Fitting a nanobody against the terminal tryptophan of TusB

A tryptophan, the largest of the amino acids, ended the target's sequence and offered its broad ring to a binder. The target was the sulfurtransferase complex subunit TusB from Saccharospirillum, and the binder was a nanobody of 117 residues. Every structure and binding outcome here was computed, and none was measured.

Target sequence: MAFLTLTQPPTPRQLALFHVWLTSEDRLLLREDARVMIWQPNPTEAQGYIRESDAQALGGERHPDWALINDADWVEMTQQQHPVVTW

Starting nanobody: QVQLQESGGGLVQAGGSLRLSCAASGSTSGIIDMGWYRQAPGKQRELVAVIIGGKAVYADSVKGRFTISRDNAKNTVYLQMDSLRPEDTAVYYCNAELRGSGGDEYWGQGTQVTVSS

Folding the sequences together gives this model.
Amino acid sequence: MAFLTLTQPPTPRQLALFHVWLTSEDRLLLREDARVMIWQPNPTEAQGYIRESDAQALGGERHPDWALINDADWVEMTQQQHPVVTW
Amino acid sequence: QVQLQESGGGLVQAGGSLRLSCAASGSTSGIIDMGWYRQAPGKQRELVAVIIGGKAVYADSVKGRFTISRDNAKNTVYLQMDSLRPEDTAVYYCNAELRGSGGDEYWGQGTQVTVSS
């Protein structure tokens, strides 16, 4: 069960890799420049997340595919999941 | 800059095995993924295998026959190719992608694999 943090919107080639690398058991967290993705459907099979503070800072609207997490959730997820990757 | 050097290609009979290696040198600390692609004559380059964070993914056509691994201490990725078939004949390219840029990727020059029947 992989935990992927995405820091920039994926290129089409990267998205193709995600389609084969991520499954519905994996998690995808949007950070940094990737947060712009919250207004569009999740393009991957993974469970999509954004930090609660990031969603609020962006105006509170988000596509329903992206669930909120807090810092405690984030710590727990990264401790229990492998691999943990920041992209 | 990252430089990629493939080795291990050659001619092998069907059913045989080869092990490809790709050594990365230069500014390698930012490499997030490494993988192998291949291109047969007249075809588009296609993904063979990629390894990200120790999790490997394979093209359907090679699952169960090929194994990708990475030695982080040597910045080297390997492709063990078993039960080779003539349709595996192609130029195999090593690829590495750097974190953060979204488009900064590097390719080796390729190594020829030819599988005779």

Numbering ran sequentially along each chain, without an antibody scheme. In the starting model, the target's Trp87 touched all three of the nanobody's binding loops, through Ile32 and Asp33 in CDR1, Ile52 in CDR2 and Arg99 in CDR3. CDR2 also lay against a second target tryptophan, Trp21, while several polar binder side chains gathered around the target's Arg13. In each round, a script made replacements in the best design so far, the running best.

Round 1. D33A, in CDR1, seemed from the prediction to bind the target more strongly than the starting design. Both aspartate and alanine rested against the target's Trp87, so the contact survived while the charge went. Holding a carboxylate against a largely nonpolar ring probably cost it favorable contact with water, a price alanine did not pay. D33A was carried forward.

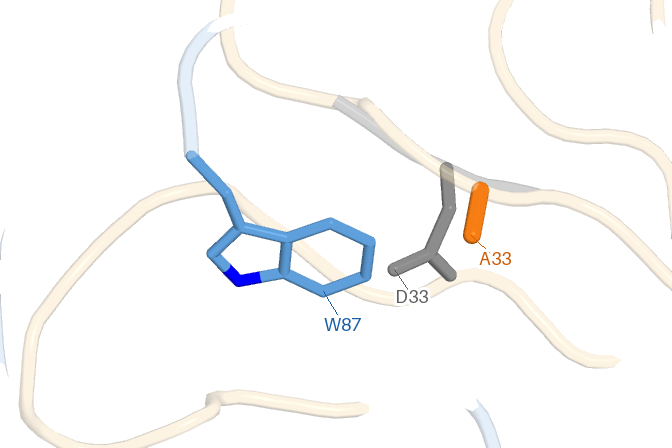
D33A beside the target's Trp87, with the old side chain in gray, the new one in orange and the target in blue. Each close-up shows one of several predicted models, with close polar atoms joined by dashes; the discussion ignores those that don't recur across predictions.

Round 2. R99N, in CDR3, left the binder's predicted hold on the target about as it was. Arginine had made a hydrogen bond to the backbone of the target's Thr86, and asparagine kept that bond while also leaning on Trp87. The added contact brought no clear benefit, and Arg99 stayed.

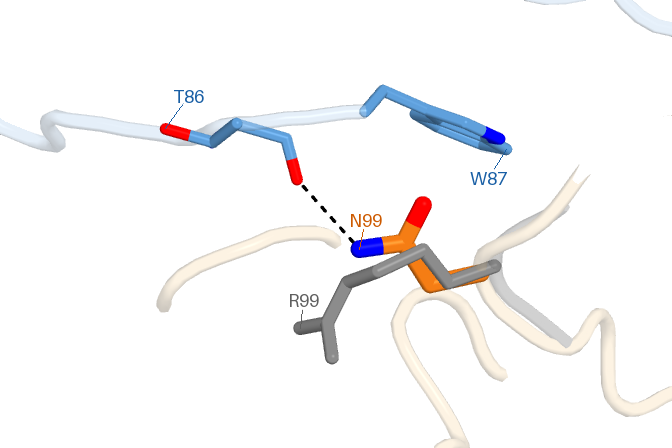
R99N with the target's Thr86 and Trp87.

Round 3. For this binder, I32R in CDR1 was computed to be roughly binding-neutral. Isoleucine had lain against the target's Val85 and Trp87, whereas arginine kept Trp87 and traded Val85 for a hydrogen bond to the Thr86 backbone. Elsewhere, the binder's Arg99 lost its own bond to that backbone, and its Val50 and Ile52 reached the target's Leu17. Gains and losses may have cancelled, and Ile32 remained.

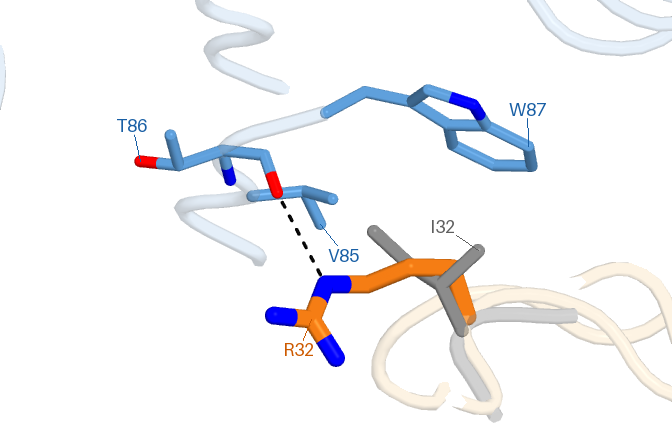
I32R with the target's Val85, Thr86 and Trp87.

Round 4. The I52L variant, altered in CDR2, was expected to bind more weakly than the running best. Leucine touched the same target residues as isoleucine, Trp21, Val85 and Trp87, and the binder's Leu47 even gained contact with the target's Val20. The contacts therefore did not explain the loss. Shape may have mattered, since isoleucine branches at the beta carbon, next to the backbone, and leucine one carbon farther out. The replacement was dropped.

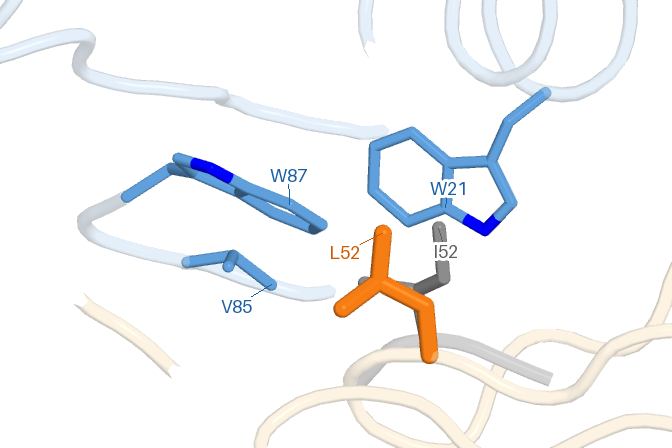
I52L among the target's Trp21, Val85 and Trp87.

Round 5. G103K, in CDR3, appeared in the model to bind about as strongly as the running best. Glycine had only grazed the target's Gln14, and lysine found no lasting partner on the target. The new charge presumably stayed out in water, and it was not kept.

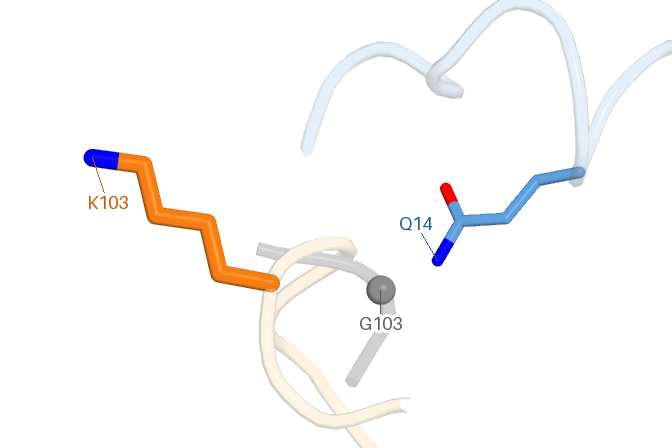
G103K near the target's Gln14.

Round 6. G53L in CDR2 and S101N in CDR3 together left the predicted hold far looser. Beforehand, the binder's Gly53 had just brushed the target's Pro83 and Val85, and its Ser101 the target's Gln8. Afterwards the nanobody could not be placed reliably, so there were no new contacts to read. Leucine may have crowded the interface, but neither replacement was tested alone. Both were discarded.

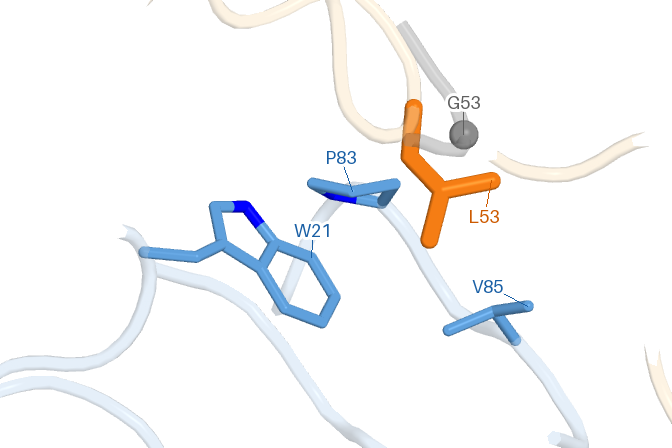
G53L with the target's Trp21, Pro83 and Val85.

Round 7. V57G, in CDR2, was predicted to help binding greatly. Valine had pressed against the target's Val20 and Trp21, which glycine hardly reached. In exchange, the binder's framework residue Leu47 met the target's Val20, and its Val50 met the target's Leu17 and Trp21. Removing a side chain plausibly let a wider hydrophobic surface settle onto the target's helix, perhaps aided by glycine's flexible backbone. V57G joined D33A in the running best.

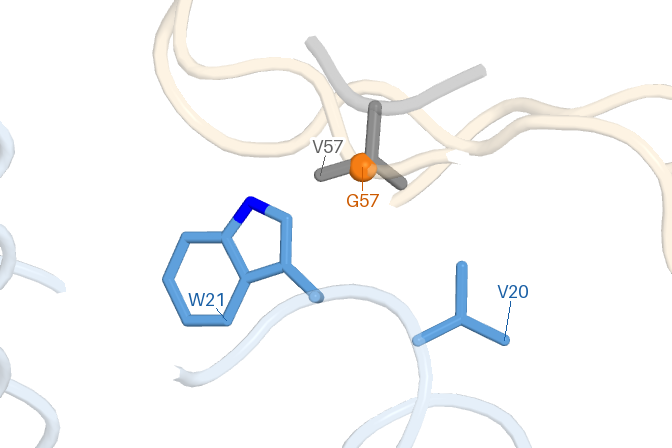
V57G beside the target's Val20 and Trp21.

Round 8. With G53A in CDR2 and E97T in CDR3, the binder was expected to bind more tightly than the running best. Alanine turned a glancing touch on the target's Pro83 into real packing. Threonine gave up glutamate's hydrogen bond to the target's Gln14 but stayed against Trp87. The gain could have come from filling a small gap, from removing another charge beside the tryptophan, or from both. The pair was carried forward.

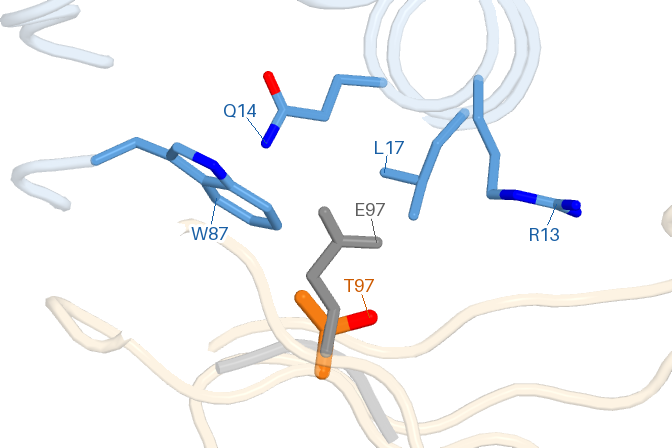
E97T with the target's Arg13, Gln14, Leu17 and Trp87.

Round 9. The I32N variant seemed, as modelled, to bind less strongly than the running best. Asparagine kept this CDR1 position on the target's Trp87 but lost Val85. Arginine had lost the same contact in round 3, though with new interactions that may have compensated. The short polar amide apparently offered nothing in return, and Ile32 was retained.

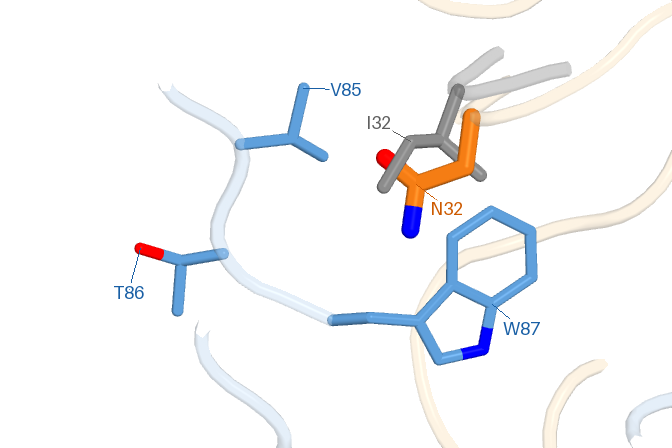
I32N beside the target's Val85, Thr86 and Trp87.

Round 10. A53F loosened the binder's computed hold on the target. From its place in CDR2, phenylalanine touched the target's Val85 as well as the Pro83 that alanine already reached, so lost contact was not the explanation. The ring may have been too bulky to sit comfortably there, a reading that also fitted the leucine of round 6. Ala53 stayed.

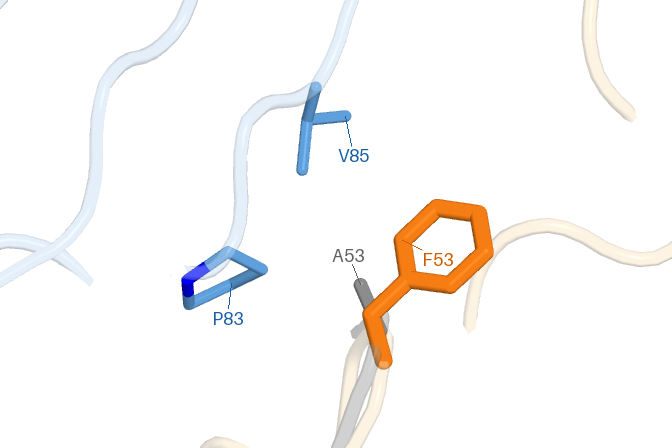
A53F with the target's Pro83 and Val85.

Round 11. R99L was predicted to be more or less binding-neutral. By now the binder's Arg99 only skimmed the target's Thr86, and leucine lay against Trp87 instead. As with asparagine earlier, reaching the tryptophan from this part of CDR3 made little difference, which suggested a tolerant position. The running best was unchanged.

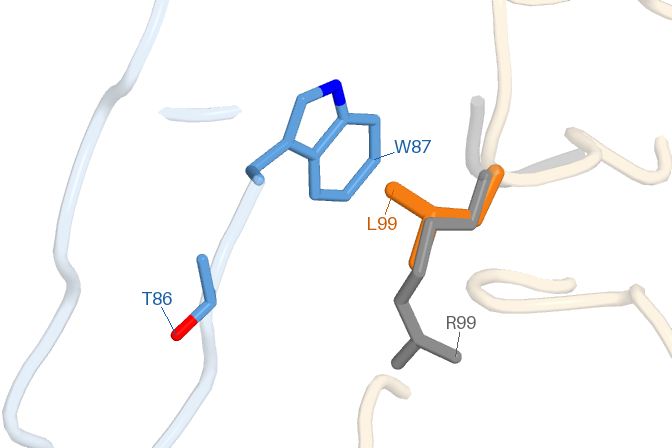
R99L near the target's Thr86 and Trp87.

Round 12. The I52V variant was expected to bind about as tightly as the running best. Valine, though a carbon smaller, preserved the contacts with the target's Trp21, Val85 and Trp87. It shares the beta branch that leucine lacks, which supported the idea that shape near the backbone mattered here. With no clear gain, Ile52 was kept.

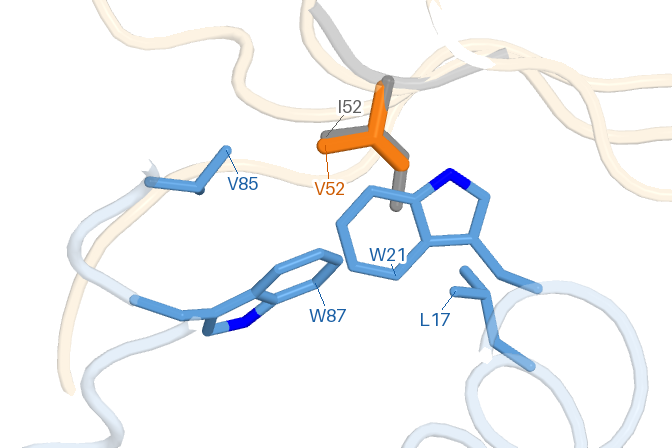
I52V among the target's Leu17, Trp21, Val85 and Trp87.

Round 13. K55L, in CDR2, appeared from the prediction to bind less strongly than the running best. Lysine had formed a salt bridge with the target's Asp26, donated a hydrogen bond to the Trp21 backbone, and lain along Ala2, Trp21 and Pro83. Leucine kept the packing on Trp21 and Pro83, along with a separate bond from the binder's backbone to Trp21, but lost the rest. Lysine's charged tip was probably what was missed, and Lys55 remained.

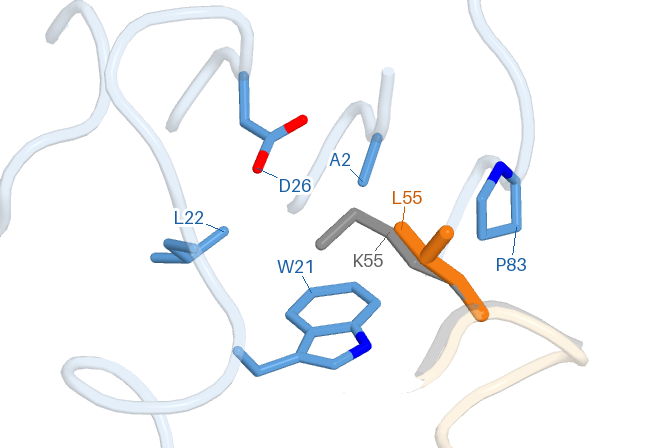
K55L with the target's Ala2, Trp21, Leu22, Asp26 and Pro83.

Round 14. I52Y left the modelled hold much looser than that of the running best. Tyrosine still touched the target's Trp21, Val85 and Trp87, but neighboring CDR1 suffered: the binder's Ile32 came off the target's Val85, and its Ala33 came off Trp87. The long aromatic side chain may have wedged that loop away from the target. It was rejected.

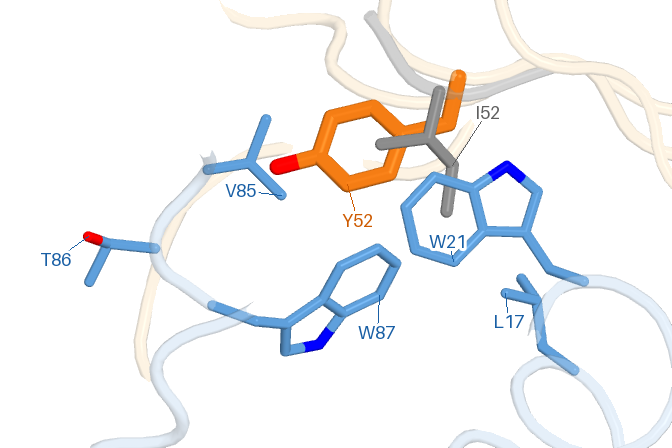
I52Y among the target's Leu17, Trp21, Val85, Thr86 and Trp87.

Round 15. I52F was computed to hinder binding, though less severely than I52Y. Phenylalanine kept isoleucine's packing partners and added a backbone hydrogen bond to the target's Trp21, yet the binder's Ile32 again lost the target's Val85. This time Ala33 held its contact, perhaps because a ring without the hydroxyl needed less room. Ile52 stayed in place.

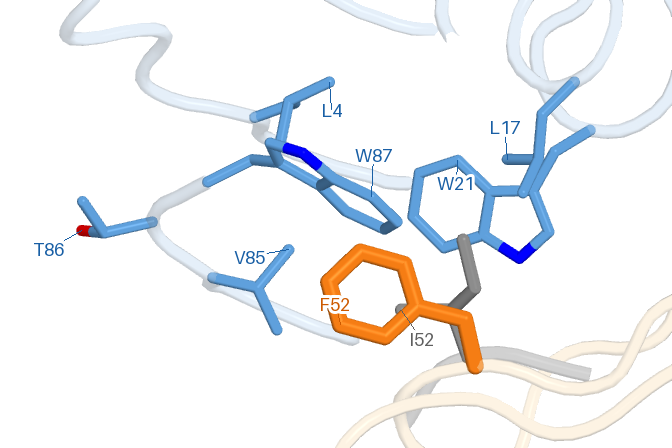
I52F with target residues including Leu17, Trp21, Val85 and Trp87.

Round 16. The A33K variant was expected to bind far more weakly than the running best. Lysine stretched from CDR1 to the target's Leu17 as well as Trp87, but brought its positive charge close to the target's Arg13. The binder's Tyr37 gained a hydrogen bond to that arginine, while its Thr97 lost contact with Trp87. Repulsion and crowding likely outweighed the additions. Alanine, which had now outperformed both an acidic and a basic residue, was kept.

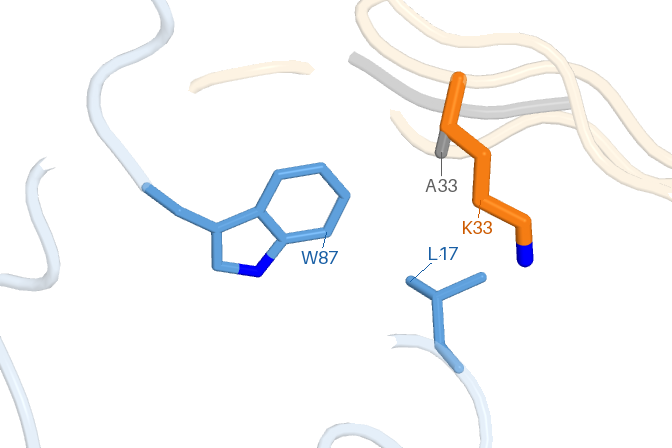
A33K beside the target's Leu17 and Trp87.

Round 17. Y58L, in CDR2, seemed in the model to bind about as strongly as the running best. Tyrosine and leucine each made only faint contact with the target's Val20, so the position probably contributed little either way. The replacement was not adopted.

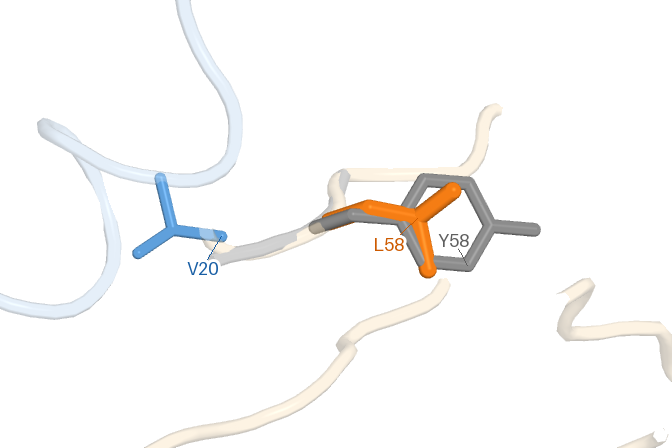
Y58L near the target's Val20.

Round 18. I32W in CDR1 and A53E in CDR2 together made the predicted hold far looser. Tryptophan added the target's Thr86 to the existing Val85 and Trp87 contacts, and glutamate touched Val85 as well as Pro83. However, the binder's Ala33 and Thr97 both lost the target's Trp87. Extra bulk, or a charge against nonpolar residues, could have been responsible, but the two replacements were not separated. Neither was kept.

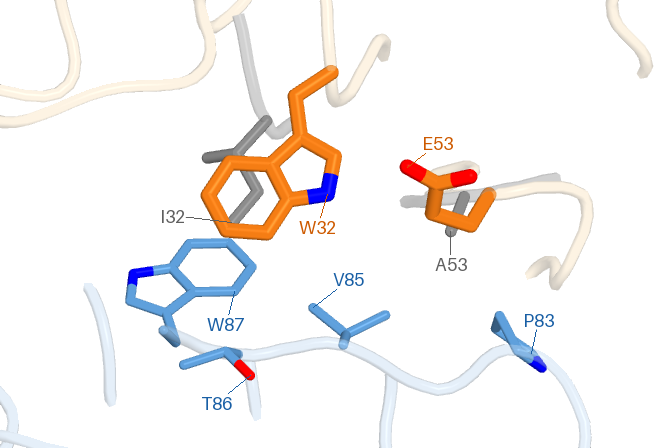
I32W and A53E with the target's Pro83, Val85, Thr86 and Trp87.

The overall best was the design from round 8, carrying D33A, G53A, V57G and E97T. It was predicted to bind far better than the starting nanobody, and its interface was modelled with confidence.

Final nanobody: QVQLQESGGGLVQAGGSLRLSCAASGSTSGIIAMGWYRQAPGKQRELVAVIIAGKAGYADSVKGRFTISRDNAKNTVYLQMDSLRPEDTAVYYCNATLRGSGGDEYWGQGTQVTVSS

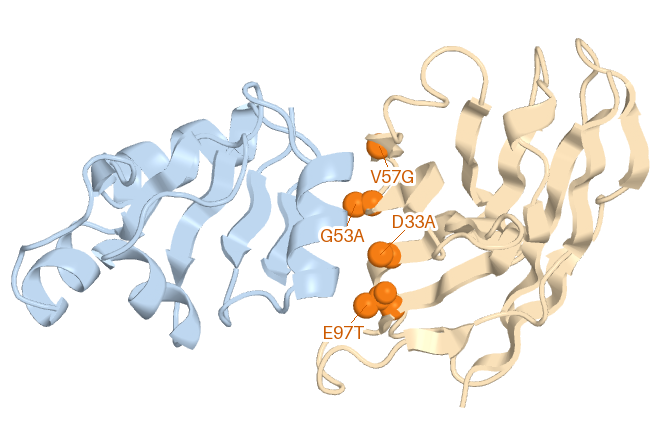
The final complex, with the target in pale blue, the binder in pale orange and the side chains that differ from the start as orange spheres.

The predictions favored a close, mostly hydrophobic fit around the target's two tryptophans. At its center, binder position 52 bridged the target's Trp21, Val85 and Trp87 and did best with beta-branched isoleucine or valine. The binder's Ile32 covered Val85 and Trp87, with arginine tolerated in its place, while the small, uncharged Ala33 and Thr97 also sat against Trp87. Alanine at binder position 53 met the target's Pro83, although its benefit was seen only together with Thr97. Glycine was strongly favored over valine at position 57, apparently letting the binder's Leu47 and Val50 cover the target's Leu17, Val20 and Trp21.

Charges suited places where they had partners: the binder's Lys55 with the target's Asp26, and the binder's Glu105, which was never varied, with the target's Arg13. Binder positions 58, 99 and 103 were indifferent to the replacements tried. The predictions argued against either charge at position 33, leucine or an aromatic ring at 52, bulk at 53, asparagine at 32 and giving up the lysine at 55. Against this target, they favored side chains compact enough to let their neighbors reach the surface too.